# A nanobody on the strands of small nuclear ribonucleoprotein G

One valine on small nuclear ribonucleoprotein G does double duty: its backbone hydrogen-bonds to the nanobody studied here, while its side chain sits against the nanobody's hydrophobic residues. Around it lie the target strands that make up most of the site. All structures and outcomes here are computed predictions, not measurements.

Target sequence: SCLKNKIDSKLSLKLNGGRHVQGILRGFDPFMNLVIDECVEMATSGQQNNIGMVVMRGNSIIMLEALERV

Starting nanobody: QLQLVESGGGLVQPGGSLRLSCAASGFSFSDYAMAWVRQPHGKGLEYIATIFSSIGTPYYSDSVKGRFTISRDNAKNTLYLQMNSLKPEDTAMYYCARLGFYDIADADYKGQGTQVTVSS

Modelled complex:
């Protein structure tokens, strides 16, 4: 799907190694690197770890999904 | 040692313009995505704009889209923010940020900021 339409939307990202994060898409580049704001890591224990603003490298992303806006 | 030094802030009337600069040192500037964030007095940090590499597309928050332009000069290790049509609600401390990479747990860094005050 087109990432341009997902700017400023909250995303759920499944990453390599079974890691799962959520955050707001603030930008992307031609290499599929993403700037994710208010990034929260969803630990397997159910605990949520606040990461803040971070770059996700495209090679580490298995799946992304836009979450419904309220 | 890693440093981000913002400059160019000041007092300006509504409708005015300012150009902020951020001098970077101590890391490979061209390898990192950069951002501008701001903090109005007594409030949290607000995302403004991001820019990846010199060929990446810049992105803006809705509050500044069309008025602000982020750019970078990798040869000078400098990030810029051109701010036009300034409004009183743009009054804030403005920070330059180097964004980290999640997969290697790289830390993000933020400078000490430069104050922008938009007031008649």
């Amino acid at each position: 799907s087109c990432l341009k339409n997902k700017i400023d939307s909250k995303l759920s990202l499944k990453l390599n190694g079974g890691r799962h994060v959520q955050g707001i898409l603030r930008g992307f580049d031609p290499f599929m690197n993403l700037v994710i704001d208010e990034c929260v890591e969803m630990a397997t224990s159910g605990q949520q770890n606040n990461i803040g603003m971070v770059v996700m490298r495209g090679n580490s992303i298995i799946m992304l999904e836009a979450l419904e806006r309220v | 040692q890693l440093q981000l030094v913002e400059s160019g802030g000041g007092l300006v009337q509504p409708g005015g313009s300012l150009r902020l600069s951020c001098a970077a040192s101590g890391f490979s500037f061209s390898d990192y995505a950069m951002a501008w964030v701001r903090q109005p007095h007594g409030k949290g940090l607000e995302y403004i704009a991001t820019i990846f590499s010199s060929i990446g597309t810049p992105y803006y928050s809705d509050s500044v889209k069309g008025r602000f332009t982020i750019s970078r000069d990798n040869a000078k290790n400098t990030l810029y923010l051109q701010m036009n049509s300034l409004k009183p609600e743009d009054t804030a401390m403005y920070y330059c940020a180097r964004l980290g990479f999640y997969d290697i747990a790289d830390a993000d860094y933020k400078g000490q900021g430069t104050q922008v005050t938009v007031s008649s």

Numbering runs sequentially along each chain, not by an antibody scheme, which makes that target valine Val55. Every swap is in the binder, and each mutant is built on and compared with the incumbent, the best design so far.

## The hydrophobic patch and the strand beside it

Phe52Arg/Leu99Ile shows a large loss in predicted affinity. In the starting binder, Phe52 lies against target Gly27, Phe28, Asp29, Asn33, Leu34 and Val35, while Leu99 covers target Val35, Met53 and Val55. The mutant cannot be placed reliably. Burying a charge where a ring sat is plausibly costly, but the swaps cannot be judged separately.

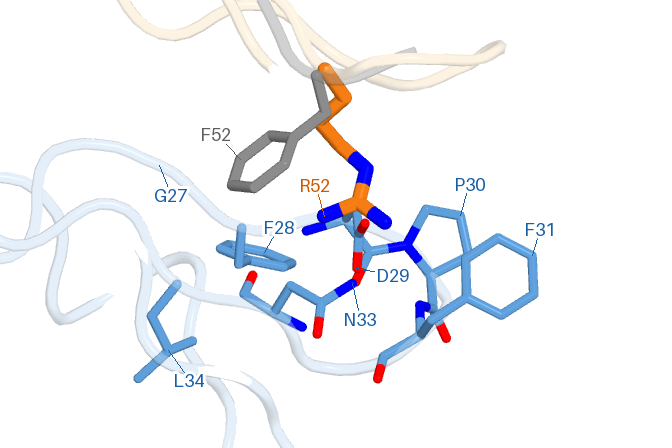
Phe52Arg laid onto the earlier pose near target Phe28, Asp29 and Asn33, with the old side chain gray, the new one orange and target residues blue. Here and below, any dashes link polar atoms that lie close in one sampled model; the discussion ignores those that don't recur across predictions.

Gly100Phe is predicted to disfavor binding. The backbone hydrogen bond to target Val55 survives and the ring reaches target Ile51 and Val54, but binder Tyr59 loses target Gly27 and Phe28, and binder Tyr102 stops resting against target Glu41. A rigid ring may be awkward here.

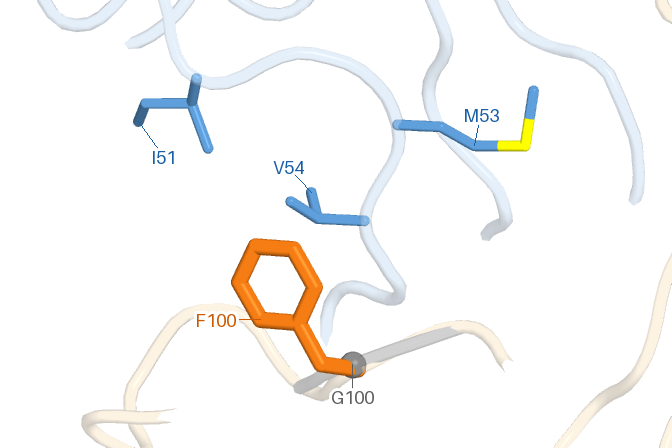
Gly100Phe beside target Ile51, Met53 and Val54.

If Gly100Arg/Asp108Glu is tested, it should come out ahead, and it becomes the incumbent. Arg100 keeps the bond to target Val55 and adds contact with Val54, while Glu108 gives up the aspartate's faint touch on target Met53. Binder Asp103 gains a hydrogen bond to target Ser60, though binder Tyr47 and Tyr59 shed some contacts. Neither swap can claim the gain alone.

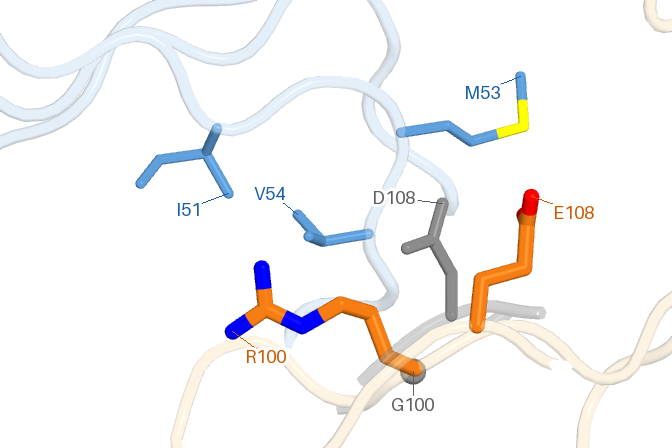
Gly100Arg/Asp108Glu with target Ile51, Met53 and Val54.

Against this new incumbent, Phe52Tyr/Leu99Met computes as far worse. Met99 reaches the same target residues as leucine. Tyr52 keeps target Asp29 and Asn33 and picks up Val55, but leaves Gly27, Phe28, Leu34 and Val35. That suggests a displaced ring, though the more flexible methionine may also cost something.

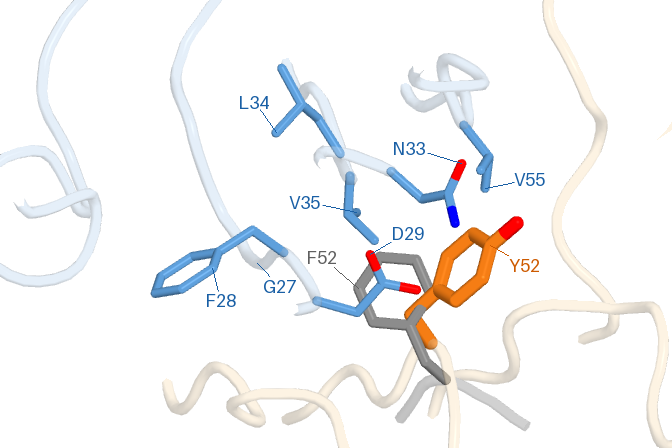
Phe52Tyr from the double mutant, among target Phe28, Asp29, Asn33, Val35 and Val55.

The Ile104Gly mutant is expected to bind more tightly than the incumbent, and it is carried forward. Neither residue touches the target steadily, and the binder loses both Tyr102's contact with target Arg19 and Asp103's bond to target Ser60. The contacts do not explain the gain; perhaps glycine lets the loop settle more easily.

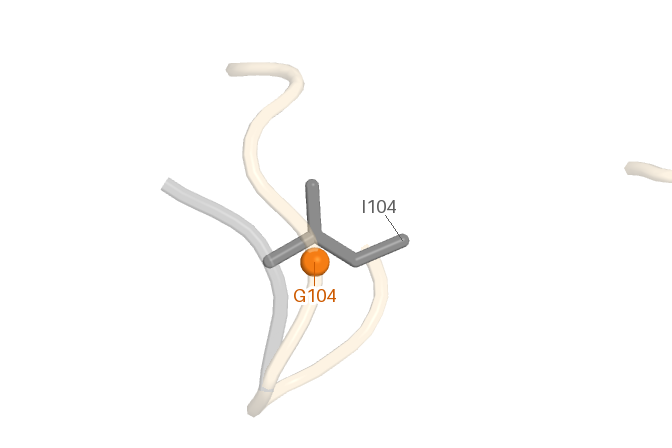
Ile104Gly, with no target residue close enough to draw.

Modeled alone, Phe52Tyr appears to impair binding. Again the ring trades target Gly27, Phe28, Leu34 and Val35 for Val55, and a new hydrogen bond from binder Thr50 to the backbone of target Arg26 does not compensate. Tyrosine adds only a hydroxyl, so this niche probably lacks room or a partner for it.

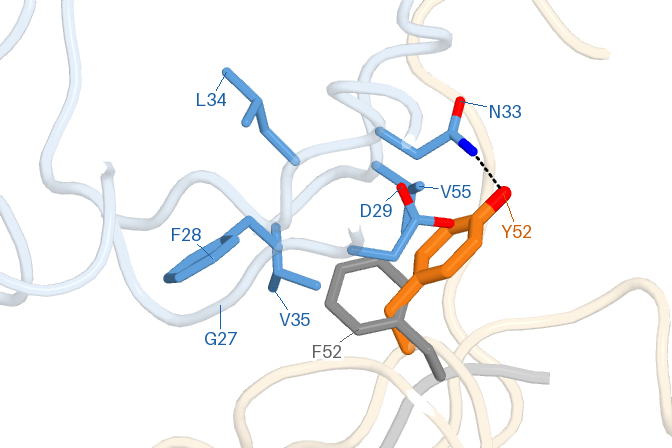
Phe52Tyr with target Gly27, Phe28, Leu34, Val35 and Val55.

Leu99Phe brings a steep drop in predicted affinity. The ring keeps leucine's contacts with target Met53 and Val55 and also reaches Val35, while binder Thr50 loses touch with target Met53. Both side chains are hydrophobic, so shape is the likelier problem: a flat ring may sit poorly where branched leucine fits.

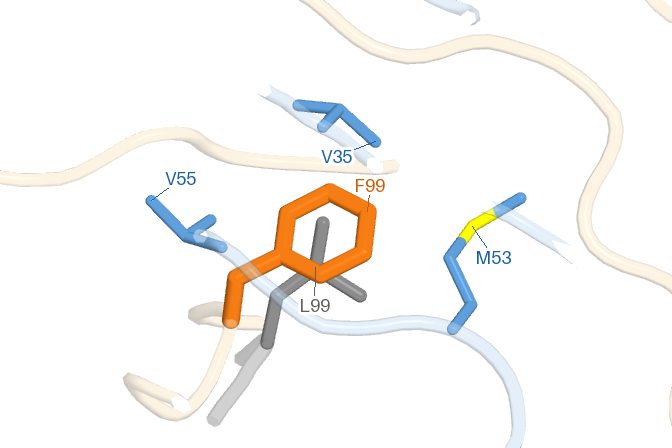
Leu99Phe against target Val35, Met53 and Val55.

## The long loop along target Val55

Tyr102Gly has a neutral predicted influence on binding, and the incumbent stays. Tyrosine spreads over target Leu15, Val21, Glu41, Ile51, Val54 and Met56 and hydrogen-bonds to Glu41. Glycine gives all that up but keeps the backbone bond to target Val55. New hydrogen bonds may compensate: the backbones of binder Gly102 and Asp103 engage target Arg19, and Asp103 regains target Ser60.

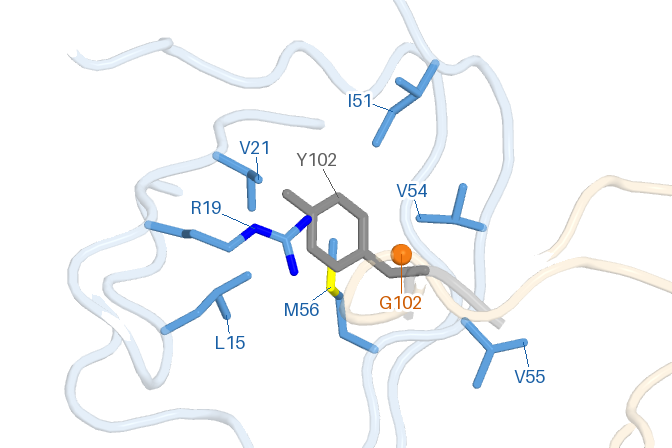
Tyr102Gly near target Leu15, Arg19, Val21 and Val55.

Arg100Tyr, if tested, should fall far behind the incumbent. Both residues touch target Val54 and bond to the Val55 backbone, so the contacts offer no explanation. Together with the earlier phenylalanine, it suggests that aromatic rings suit this position poorly.

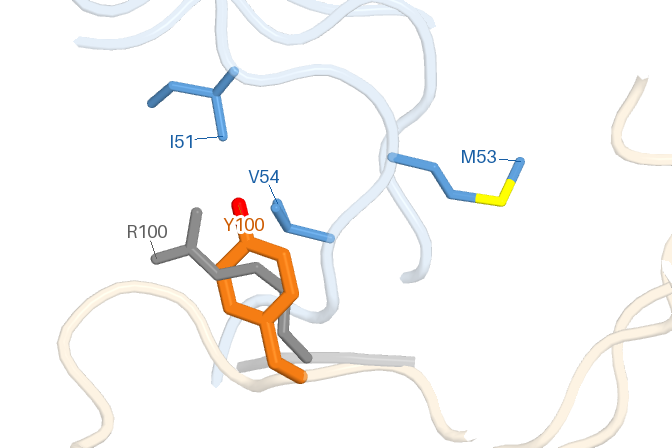
Arg100Tyr beside target Ile51, Met53 and Val54.

Compared with the incumbent, Leu99Gly computes as much worse. Glycine removes the side chain that covers target Met53 and Val55, and no dependable binding arrangement emerges. Leucine seems to be an anchor, shielding this oily surface from water.

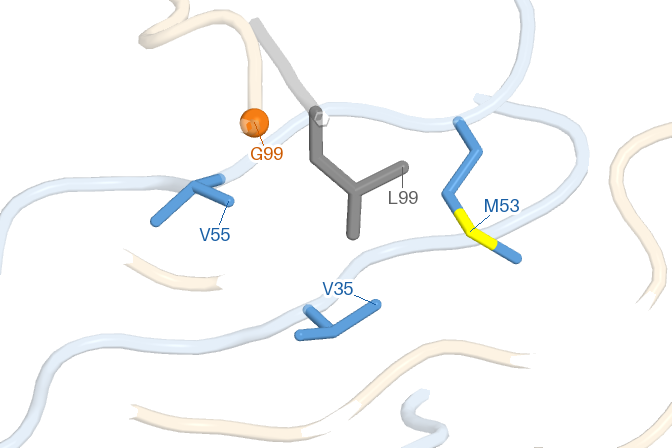
Leu99Gly with target Val35, Met53 and Val55.

The Phe52Tyr/Tyr102Asn mutant is expected to bind far less tightly than the incumbent. It alters both of the binder's broadest aromatic contacts, and its placement is too uncertain to read new ones. Tyrosine at 52 is already unfavorable alone, while the asparagine's share is unresolved.

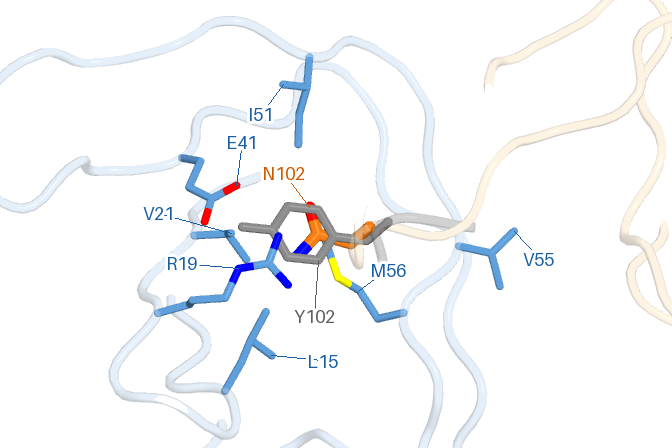
Tyr102Asn from the double mutant, near target Leu15, Arg19, Val21 and Glu41.

## The flanks of the site

In the model, Tyr59Gly appears to leave binding unaffected, and it is not kept. The ring's contact with target Arg26 gives way to a backbone-to-backbone hydrogen bond with the same residue, which binder Tyr47 now touches too. These may offset the missing ring.

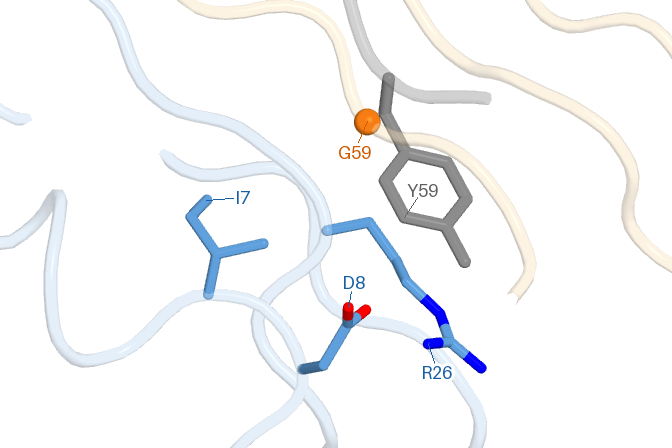
Tyr59Gly near target Ile7, Asp8 and Arg26.

Tyr102Trp shows a loss in predicted affinity. Tryptophan covers much of the same surface and adds target Arg19, but loses target Val54 and the hydrogen bond to Glu41. Since glycine is tolerated, that missing bond is unlikely to be the whole story. The larger ring may fit poorly while denying the backbone its alternative bonds to Arg19.

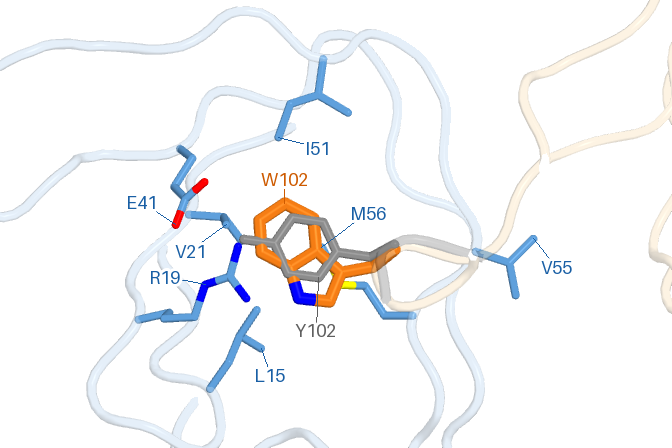
Tyr102Trp among target Leu15, Arg19, Glu41 and Met56.

Tyr102Lys is predicted to work against binding. Lysine retains tyrosine's neighbors and forms a salt bridge with target Glu41, but brings its positive charge close to target Arg19. Repulsion, plus the cost of partly burying a charge, may outweigh the bridge.

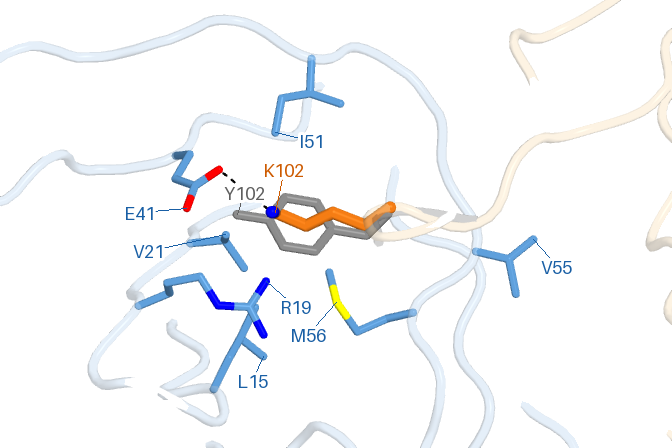
Tyr102Lys with target Leu15, Arg19, Val21 and Glu41.

Put to the test, Tyr59Leu should trail the incumbent. Leucine keeps target Arg26 and adds Gly27 and Val35. Binder Ser54 newly engages target Asp29 and Phe31, while binder Thr50 loses target Met53. The mostly richer contacts do not account for the decline.

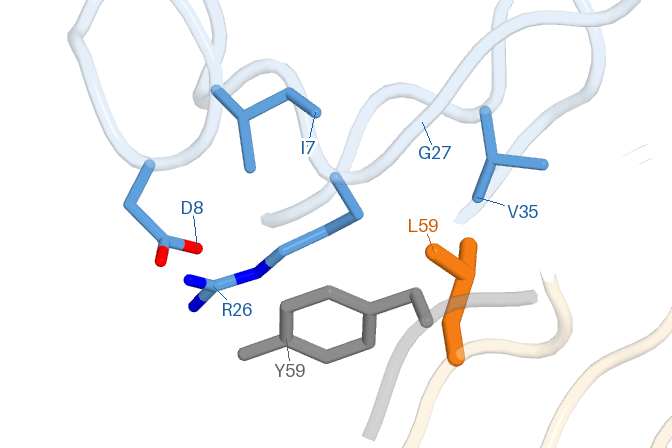
Tyr59Leu near target Arg26, Gly27 and Val35.

Set against the incumbent, Phe101Arg computes as worse. Phenylalanine rests on target Val55 and Arg57. Arginine loses both contacts and puts a like charge near Arg57, apparently exchanging useful packing for repulsion.

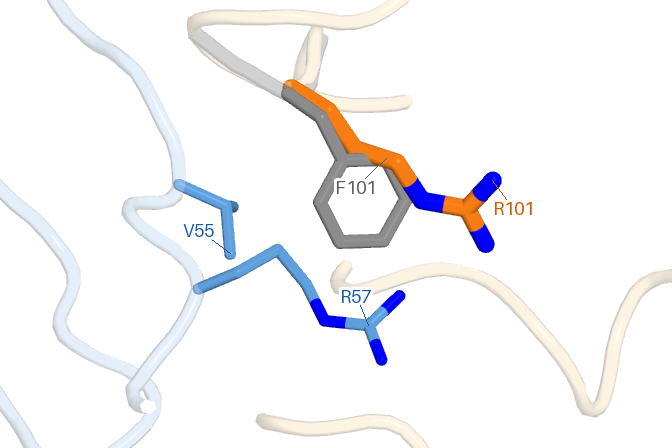
Phe101Arg beside target Val55 and Arg57.

As modeled, Gly56Glu appears to enhance binding, and it joins the incumbent. Glycine only grazes target Phe28 and Asp29, and glutamate only brushes target Pro30, so the benefit is probably indirect. Binder Thr50 and Thr57 gain hydrogen bonds to the backbones of target Arg26 and Phe28 respectively, and binder Phe52 exchanges target Gly27 for Val55.

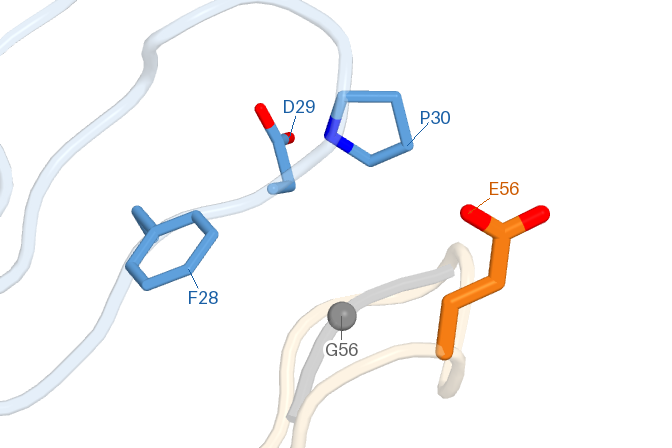
Gly56Glu near target Phe28, Asp29 and Pro30.

## The whole interface

The best design carries Gly56Glu/Gly100Arg/Ile104Gly/Asp108Glu. It is predicted to bind far better than the start, with a confidently modeled interface.

Final nanobody: QLQLVESGGGLVQPGGSLRLSCAASGFSFSDYAMAWVRQPHGKGLEYIATIFSSIETPYYSDSVKGRFTISRDNAKNTLYLQMNSLKPEDTAMYYCARLRFYDGADAEYKGQGTQVTVSS

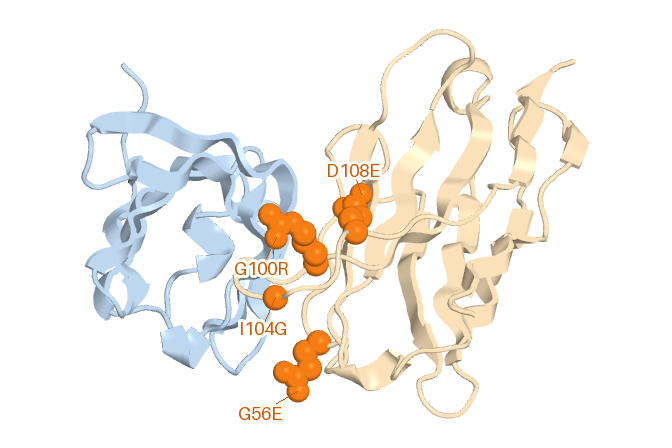
The final complex, with the target pale blue, the binder pale orange and side chains that differ from the start as orange spheres.

The predictions favor a closely fitted hydrophobic center on the binder: Phe52 beside target Phe28 and Val35, Leu99 over target Met53 and Val55, and Phe101 against target Val55 and Arg57. Binder positions 100 and 102 hold the target strand through backbone hydrogen bonds to Val55. Arginine is much preferred to tyrosine at 100, though its advantage over glycine is seen only together with Glu108.

At binder positions 59 and 102, tyrosine and glycine fare about equally, perhaps because backbone bonds can replace side-chain contact. Glu56 and Gly104 are favored despite hardly meeting the target.

The swaps the predictions advise against are a hydroxyl on the ring at 52, phenylalanine or glycine at 99, aromatics at 100, leucine at 59, tryptophan at 102, and positive charges at 101 or 102, where target Arg57 and Arg19 lie close by.